Interviewer: The target is probable N-acetyltransferase 14, or possibly one domain of it, with this sequence: MPLREIDYGTKDYQQMLDLRYQVLRKPLGLEFTSEELDRGKKDILLGCFDDDELQGCCMLTDKGNGVAKLRQMAVRNGLQGTGIGRMLMIFAETVARDKGFKKLIMHARKSAVGFYEKLGYKIEGDEFLELTIPHYVMEKDL

The binder is an antibody Fv that starts as: VH: QVQLVQSGAEVKKPGASVKVSCKASGYNFLDYYMHWVRQAPGQGLEWMGYILPEDGIIKYNEKFKGKATMTSDTSASTAYMELSSLRSDDTAVYYCARTPRRRRGKDTYWGQGTTVTVSS VL: DIVMTQSPSTLSASVGDRVTITCKASQSVDKWLAWYQQKPGKAPKLLISDATKLQSGVPSRFSGSGSGTEFTLTISSLQPDDFATYFCQQVSSHPWTFGQGTKLEIK

Backbone model:
Amino acid sequence: MPLREIDYGTKDYQQMLDLRYQVLRKPLGLEFTSEELDRGKKDILLGCFDDDELQGCCMLTDKGNGVAKLRQMAVRNGLQGTGIGRMLMIFAETVARDKGFKKLIMHARKSAVGFYEKLGYKIEGDEFLELTIPHYVMEKDL
Amino acid sequence: QVQLVQSGAEVKKPGASVKVSCKASGYNFLDYYMHWVRQAPGQGLEWMGYILPEDGIIKYNEKFKGKATMTSDTSASTAYMELSSLRSDDTAVYYCARTPRRRRGKDTYWGQGTTVTVSS
Amino acid sequence: DIVMTQSPSTLSASVGDRVTITCKASQSVDKWLAWYQQKPGKAPKLLISDATKLQSGVPSRFSGSGSGTEFTLTISSLQPDDFATYFCQQVSSHPWTFGQGTKLEIK
């Protein structure tokens, strides 16, 4: 599956918004703000495609001091456990290194801690609730 | 230091709308939830919903869907809440409150409150 | 919606007293319970998060306990500054809900 950066405002970007809605927002009854499109211009948008159809995505946000935050990890329903998430993470790390970041962090759902641990991420701090779901901060030096 | 400064008191007639603002300073606006909470006279607190500006996420308490519209302007570090089709039972103090994405992070802060009075 | 019920609704006490305020949830909220203090004309102030975790700058005479459906806020030795209304709040599931409040008055 080709891995690529997604350009803001393109058809690929629209697929990314649709995927994030279906996987991350819709199940929790969450809505978008009108500003979200404008903020996407500053983030690094990453996708995993099959014949130009988006199968998974994530984004990197610059947090300053050489730190990037991985956000909005989403894999198409029915494709979880097929290795797309792992491929996206390896790609995200490569892109982050190329752009000069020294550390990746995320707010990992408790259920996903094992996935990130296998990729070399370590828990930092205590469990917390985000959007009513238990999370941990996880980090890795690049 | 963290500050949340809300717009001033409003007196409105039934059927009107009001837009309350909450200007944040002293922290990164994108990194925190911004909540709206109402308190009717002599009553307890009701959670109305939140915005999470970094992710562009809004969650409404279903009770207030259609009544309240929450927005933000991240360049101005300001959250807004608009109440439409005002009724006398919308009379209350409306608070904005910032909470960390992690409960064990930085302290929760509240705005001073905005009194909205709806009377004929 | 998870209903949060506080008791008592009003509590009269003297400086130096130990007081306890109880909060019951209609279903389990695990440890995801906060306590707030509110003085007349002022915004609420967070005292305790995650049922037991005292917030920075809050005096150690305040403590919280409980999990699941029953929680308590305890003030070990009341001070004049502690006369206020106290609310619990669950943040386990949407909509987040508050208790009806407990007014702590000077005896």
């Amino acid at each position: 599956m080709p891995l690529r950066e997604i350009d803001y405002g393109t058809k690929d970007y629209q697929q990314m918004l649709d995927l994030r809605y279906q996987v991350l927002r819709k199940p929790l009854g969450l809505e978008f703000t009108s500003e979200e499109l404008d903020r996407g211009k500053k983030d690094i948008l990453l996708g995993c495609f099959d014949d130009d159809e988006l199968q998974g995505c994530c984004m990197l946000t610059d947090k300053g001091n050489g730190v990037a935050k991985l956000r909005q990890m989403a894999v198409r329903n029915g494709l979880q456990g097929t290795g797309i998430g792992r491929m996206l993470m390896i790609f995200a790390e490569t892109v982050a290194r190329d752009k000069g970041f020294k550390k990746l962090i995320m707010h990992a759902r408790k259920s996903a801690v094992g996935f990130y641990e296998k990729l070399g991420y370590k828990i930092e701090g205590d469990e917390f609730l985000e959007l009513t779901i238990p999370h941990y901060v996880m980090e890795k030096d690049l | 230091q963290v500050q949340l400064v809300q717009s001033g008191a409003e007196v409105k007639k039934p059927g009107a709308s009001v837009k309350v603002s909450c200007k944040a300073s002293g922290y990164n606006f994108l990194d925190y939830y911004m909540h709206w909470v109402r308190q009717a006279p002599g009553q307890g607190l009701e959670w109305m919903g939140y915005i999470l500006p970094e992710d562009g996420i809004i969650k409404y308490n279903e009770k207030f869907k259609g009544k309240a519209t929450m927005t933000s302007d991240t360049s101005a570090s300001t959250a807004y809440m608009e109440l439409s089709s005002l009724r006398s039972d919308d009379t209350a103090v409306y608070y904005c409150a910032r909470t960390p994405r992690r409960r064990r992070g930085k302290d929760t802060y509240w705005g001073q409150g905005t009194t909205v009075t709806v009377s004929s | 919606d998870i209903v949060m019920t506080q008791s008592p609704s009003t509590l009269s006490a003297s400086v130096g007293d130990r007081v306890t305020i109880t909060c019951k949830a209609s279903q389990s909220v695990d440890k995801w319970l906060a306590w707030y203090q509110q003085k007349p004309g002022k915004a609420p102030k967070l005292l305790i998060s995650d049922a037991t975790k005292l917030q920075s700058g809050v005096p150690s005479r305040f403590s919280g306990s409980g999990s699941g459906t029953e929680f308590t806020l305890t003030i070990s030795s009341l001070q004049p500054d502690d006369f206020a209304t106290y609310f619990c709040q669950q943040v386990s599931s949407h909509p987040w809900t508050f208790g009806q409040g407990t007014k702590l008055e000077i005896k």

What is the site like?

Designer: It combines a basic patch around Lys63, Lys69 and Arg71, a loop from Leu30 to Thr33, and a stretch of acidic and hydrophobic residues from Glu124 to Glu139. All structures here, and all verdicts on binding, are computed rather than measured. Target residues have no prefix, H: and L: mark the binder's heavy and light chains, and numbering is sequential along each chain.

Interviewer: The first mutant has leucine in place of H:Ile58, lysine in place of H:Arg101 and histidine in place of L:Ser92. How does it fare?

Designer: It ranks about level with the start, which remains the running best. Leucine keeps the backbone hydrogen bond to Glu31, lysine keeps the salt bridge to Glu130, and histidine, like serine, only grazes the target.

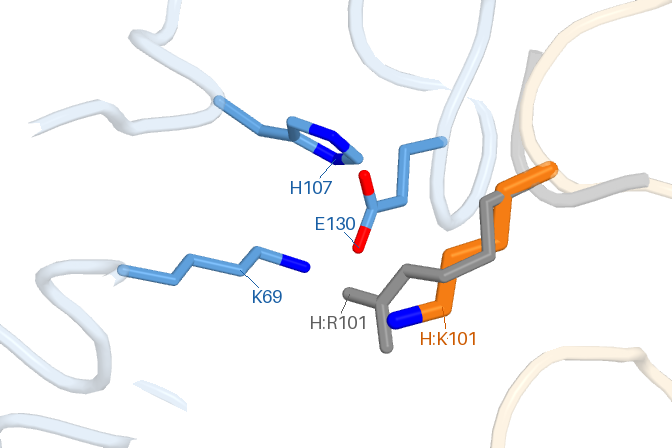
Lysine in place of H:Arg101, with the old side chain gray, the new one orange, and target residues Lys69, His107 and Glu130 blue. Here and below, any dashes link polar atoms that lie close in one sampled model; the text counts only contacts that most of the models share.

Interviewer: What about threonine in place of H:Ile57 with isoleucine in place of H:Arg102?

Designer: That ranks far worse. H:Ile57 rests against Arg25, Leu30 and Leu131, while H:Arg102 pairs with Glu124 and touches Phe128 and Val137. The mutant cannot be placed reliably, so its contacts are unknown, and this pair alone cannot apportion the blame.

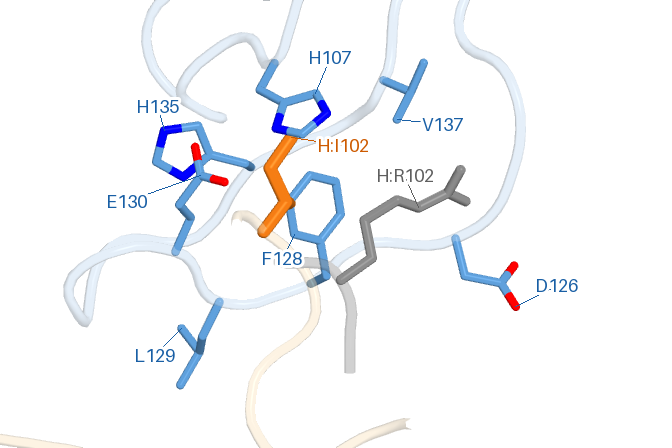
Isoleucine in place of H:Arg102, overlaid on the earlier design's pose near Phe128 and Val137.

Interviewer: And leucine in place of both H:Ile58 and H:Arg101, with tyrosine in place of L:Ser92?

Designer: The combination is computed to be unfavorable. Leucine cannot keep arginine's salt bridge to Glu130, and tyrosine adds bulk near Leu129, but without a trustworthy structure the cause stays open.

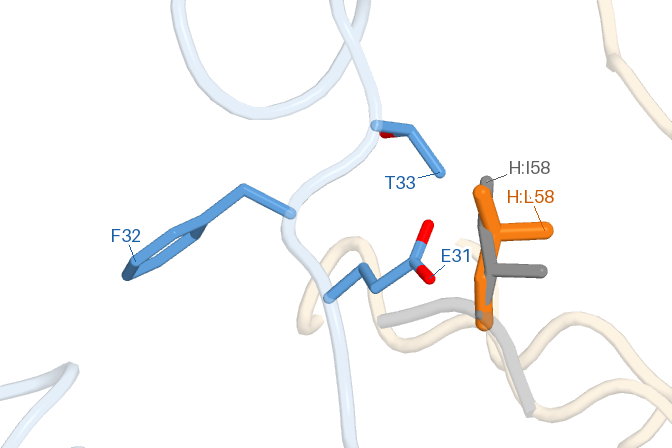
Leucine in place of H:Ile58, beside Glu31, Phe32 and Thr33.

Interviewer: What does arginine in place of L:Trp32 do?

Designer: It ranks far worse. The tryptophan lies against Glu127, Phe128 and Leu129. Where arginine would sit is uncertain, but a flexible, charged chain is probably a poor substitute for a broad ring on those hydrophobic side chains.

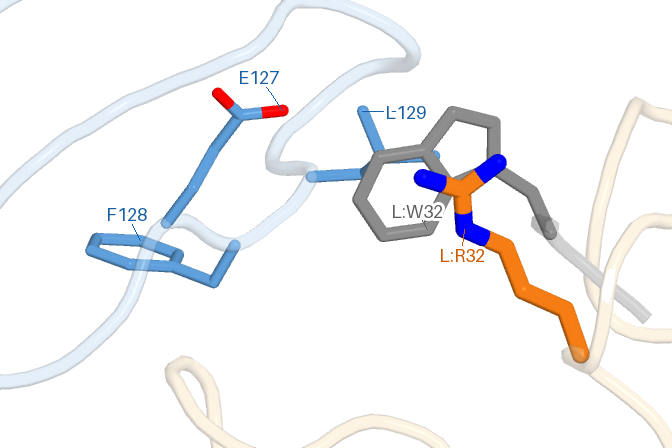
Arginine in place of L:Trp32, near Glu127, Phe128 and Leu129.

Interviewer: How about lysine in place of H:Tyr33?

Designer: This mutant ranks worse. Tyrosine donates a hydrogen bond to the backbone of Leu131. No dependable pose emerges with lysine, which may be too mobile to reproduce a bond positioned by a rigid ring.

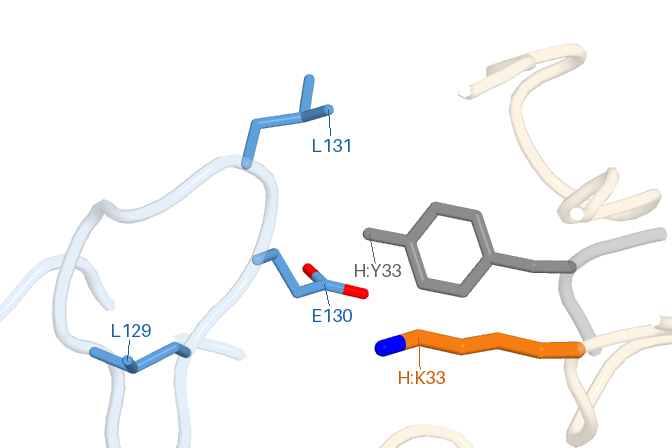
Lysine in place of H:Tyr33, near Leu129, Glu130 and Leu131.

Interviewer: And threonine in place of H:Ile57 by itself?

Designer: It is computed to be strongly unfavorable, enough to account for the earlier pair's result. The mutant's arrangement is unresolved, but a smaller, polar side chain presumably cannot fill isoleucine's place among Arg25, Leu30 and Leu131.

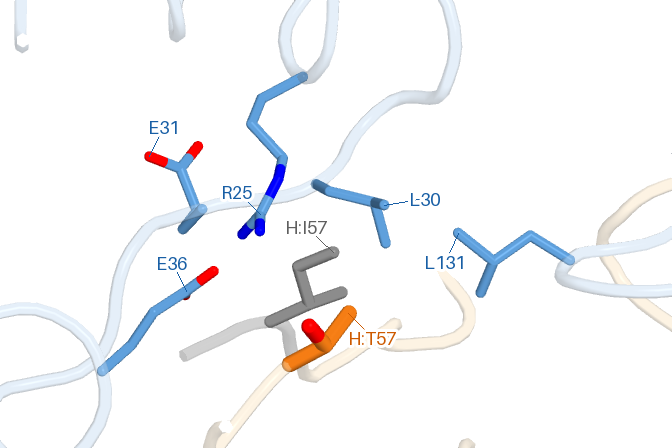
Threonine in place of H:Ile57, with Arg25, Leu30 and Leu131.

Interviewer: What happens with isoleucine in place of H:Gly56?

Designer: It ranks worse. The glycine backbone hydrogen-bonds to Arg25 and Thr33. A branched side chain might crowd that close approach or strain the loop, though there is no reliable model to confirm it.

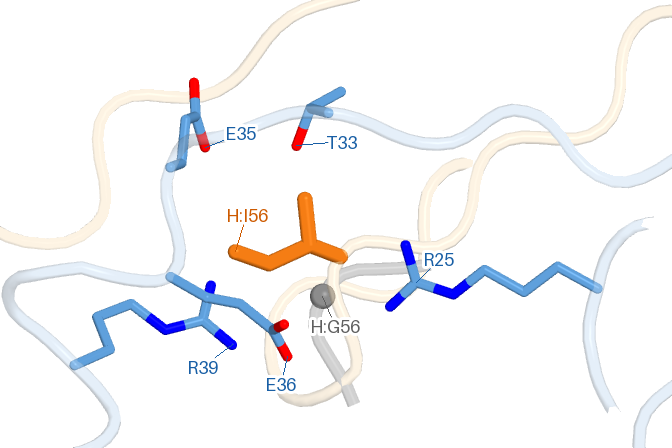
Isoleucine in place of H:Gly56, near Arg25, Thr33 and Glu36.

Interviewer: And serine in place of H:Arg102?

Designer: That ranks better and becomes the running best. Serine still touches Phe128 but gives up Val137 and the Glu124 salt bridge, while H:Arg104 gains a bridge to Glu139. Elsewhere, H:Ile58 and H:Lys65 lose their bonds to Glu31, and H:Lys59 its bond to Leu28. Perhaps a small residue lets this arginine-rich CDR-H3 loop settle, but the contacts alone don't explain the gain.

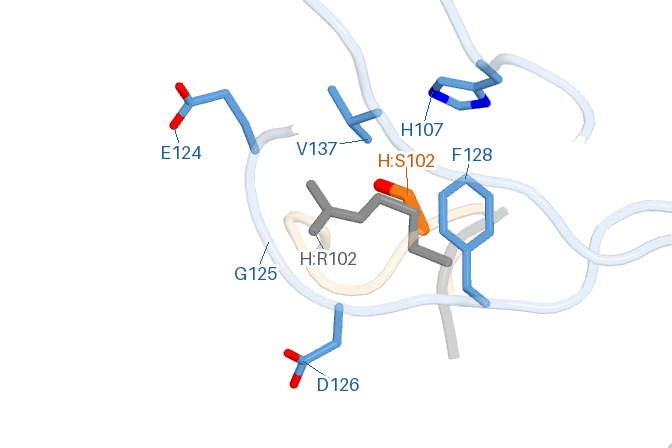
Serine in place of H:Arg102, with Glu124, Phe128 and Val137.

Interviewer: What comes of proline in place of H:Arg103 with glycine in place of L:Ser92?

Designer: The pair is computed to be favorable, and both mutations carry forward. Proline meets Phe128 as arginine does, and glycine stays at the fringe near Leu129 and Thr132. Proline may stiffen the loop, although this mutant doesn't separate the two effects.

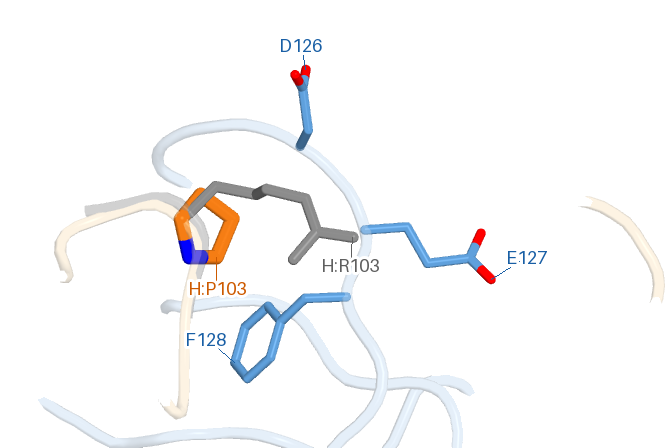
Proline in place of H:Arg103, beside Asp126, Glu127 and Phe128.

Interviewer: How does aspartate in place of H:Glu54 compare?

Designer: It ranks worse. Glutamate forms salt bridges with Lys63, Lys69 and Arg71. Aspartate keeps Arg71 and picks up Arg39 but loses the lysines, and the backbone bond from H:Pro53 to Arg39 also goes. With the charge unchanged, reach seems to be what matters.

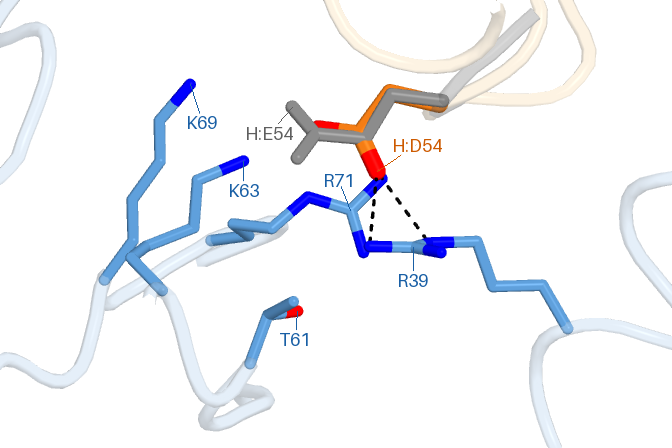
Aspartate in place of H:Glu54, among Arg39, Lys63, Lys69 and Arg71.

Interviewer: And histidine in place of H:Arg104?

Designer: The ranking is essentially unchanged, so the running best keeps arginine. Both residues lean on Val137. Histidine trades the Glu139 salt bridge for packing against Glu124, which suggests that bridge is replaceable.

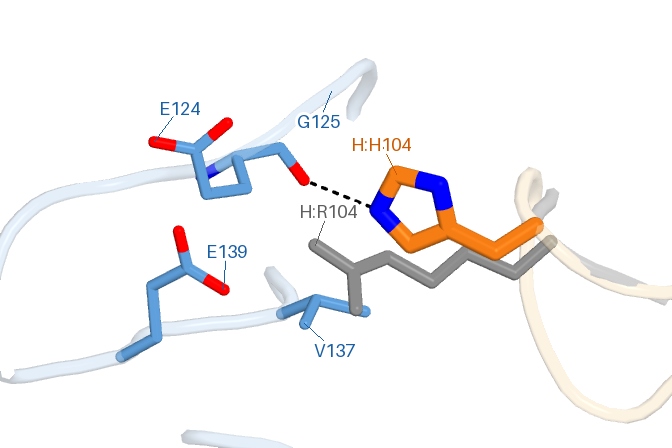
Histidine in place of H:Arg104, near Glu124, Val137 and Glu139.

Interviewer: What about leucine in place of H:Gly56 with valine in place of H:Pro103?

Designer: Together they rank far worse. Leucine keeps the backbone bond to Thr33 and presses against Thr33, Glu36, Leu37 and Arg39, while valine loses proline's hold on Phe128. Either mutation could be responsible, and added contact evidently doesn't guarantee a better rank.

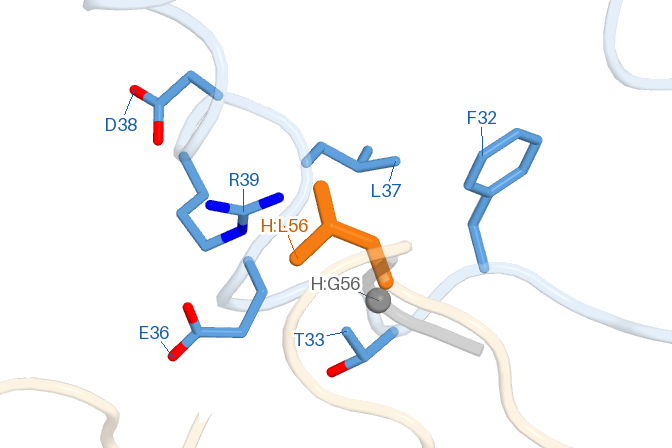
Leucine in place of H:Gly56, with Thr33, Glu36, Leu37 and Arg39.

Interviewer: What does isoleucine in place of H:Arg101 do?

Designer: It is computed to be favorable and joins the running best. Arginine pairs with Glu130 but sits close to the positive Lys69. Isoleucine nestles against His107 and Glu130 instead, and H:Pro103 gains contact with Asp126. Packing and relief from repulsion plausibly outweigh the lost bridge, even though H:Asp55 now lies near the negative Glu130. The earlier leucine here comes with other mutations, so it is no clean comparison.

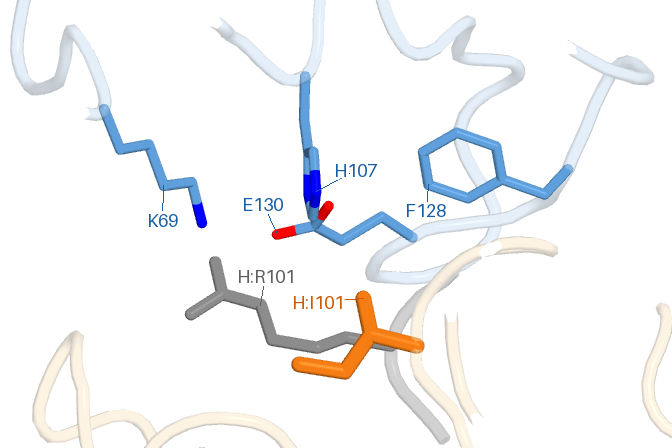
Isoleucine in place of H:Arg101, near Lys69, His107 and Glu130.

Interviewer: And tryptophan in place of H:Tyr33 with arginine in place of H:Ile101?

Designer: That mutant ranks worse. Tryptophan covers Glu130 and Leu131 but lacks tyrosine's hydrogen bond, and arginine brings back both the Glu130 bridge and the repulsion from Lys69. H:Ser72 also loses a hydrogen bond to Glu35. Undoing the previous gain may be explanation enough, so tryptophan's own effect is unclear.

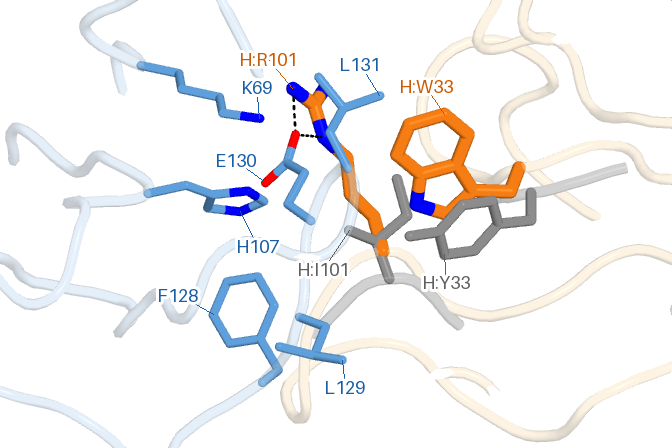
Arginine in place of H:Ile101 and tryptophan in place of H:Tyr33, with Lys69, Glu130 and Leu131.

Interviewer: How about tryptophan in place of H:Glu54 with methionine in place of H:Ser102?

Designer: The result is computed to be highly unfavorable. Tryptophan cannot supply glutamate's salt bridges to the basic patch, and methionine enlarges the residue beside Phe128. The lost charge is a likely contributor, but the mutations come together and yield no credible pose.

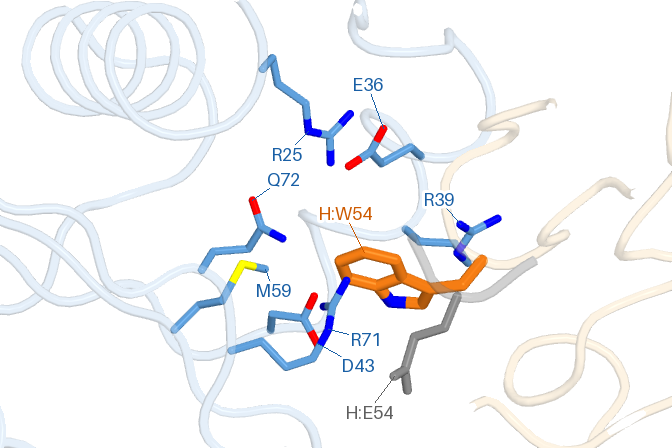
Tryptophan in place of H:Glu54, overlaid on the earlier design's pose near Arg25, Arg39 and Arg71.

Interviewer: And serine in place of L:Gly92?

Designer: It is computed to be about neutral, and glycine stays. Either residue only brushes Leu129 and Thr132. This hints that H:Pro103 supplies the gain in the earlier proline and glycine pair.

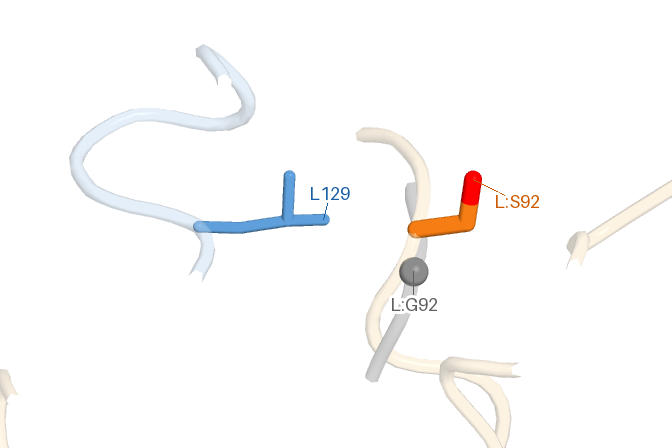
Serine in place of L:Gly92, near Leu129.

Interviewer: What about leucine in place of H:Pro53, asparagine in place of H:Gly105 and phenylalanine in place of L:Trp96?

Designer: This mutant ranks better, and all three mutations are kept. Leucine preserves the backbone bond to Arg39, and asparagine, like glycine, makes no lasting target contact. Phenylalanine sits against Thr132, which tryptophan hardly reaches. H:Leu52 also gains packing against Glu130, and H:Ile58 recovers its backbone bond to Glu31. No single mutation can be given the credit.

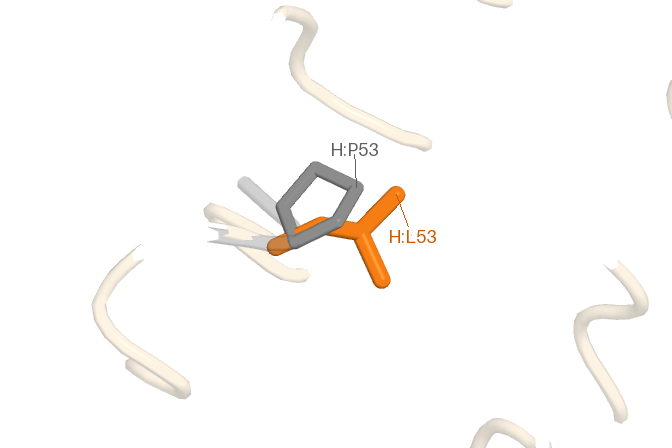
Leucine in place of H:Pro53, with no target residue close enough to be drawn.

Interviewer: Which design is best overall?

Designer: That one, which ranks far better than the start and has a confidently predicted interface. Its sequence is: VH: QVQLVQSGAEVKKPGASVKVSCKASGYNFLDYYMHWVRQAPGQGLEWMGYILLEDGIIKYNEKFKGKATMTSDTSASTAYMELSSLRSDDTAVYYCARTPISPRNKDTYWGQGTTVTVSS VL: DIVMTQSPSTLSASVGDRVTITCKASQSVDKWLAWYQQKPGKAPKLLISDATKLQSGVPSRFSGSGSGTEFTLTISSLQPDDFATYFCQQVGSHPFTFGQGTKLEIK

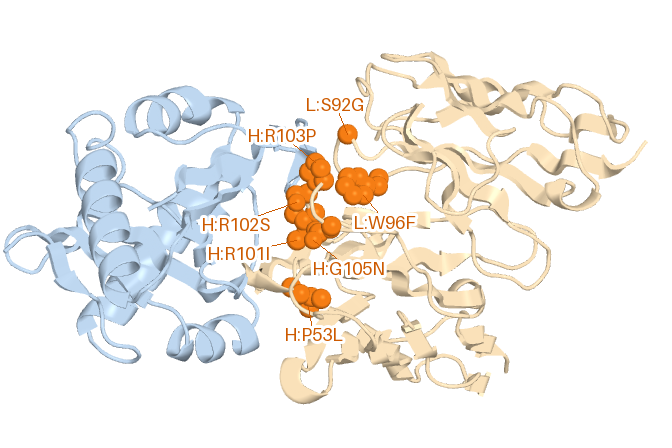
The whole final complex, with the target pale blue, the binder pale orange and side chains that differ from the start as orange spheres.

Interviewer: So what does this target want from a binder?

Designer: The predictions favor a CDR-H2 loop with a long acidic side chain, H:Glu54, reaching Lys63, Lys69 and Arg71, and a hydrophobic one, H:Ile57, against Leu30 and Leu131. Between them they favor H:Gly56, whose backbone bonds to Thr33. Aromatic residues serve the stretch from Glu127 to Leu131, with L:Trp32 providing a broad face and H:Tyr33 a hydrogen bond.

In CDR-H3, they favor uncharged residues over a run of arginines: hydrophobic H:Ile101 against Glu130, then small H:Ser102 and probably rigid H:Pro103 against Phe128. H:Arg104 tolerates histidine and L:Gly92 tolerates serine, while H:Leu53, H:Asn105 and L:Phe96 are supported only as a set.

They argue against shortening H:Glu54, adding bulk at H:Gly56, making H:Ile57 small and polar, or replacing H:Tyr33 or L:Trp32 with a basic residue. They also suggest that a salt bridge to Glu130 is not worth placing a positive charge beside Lys69.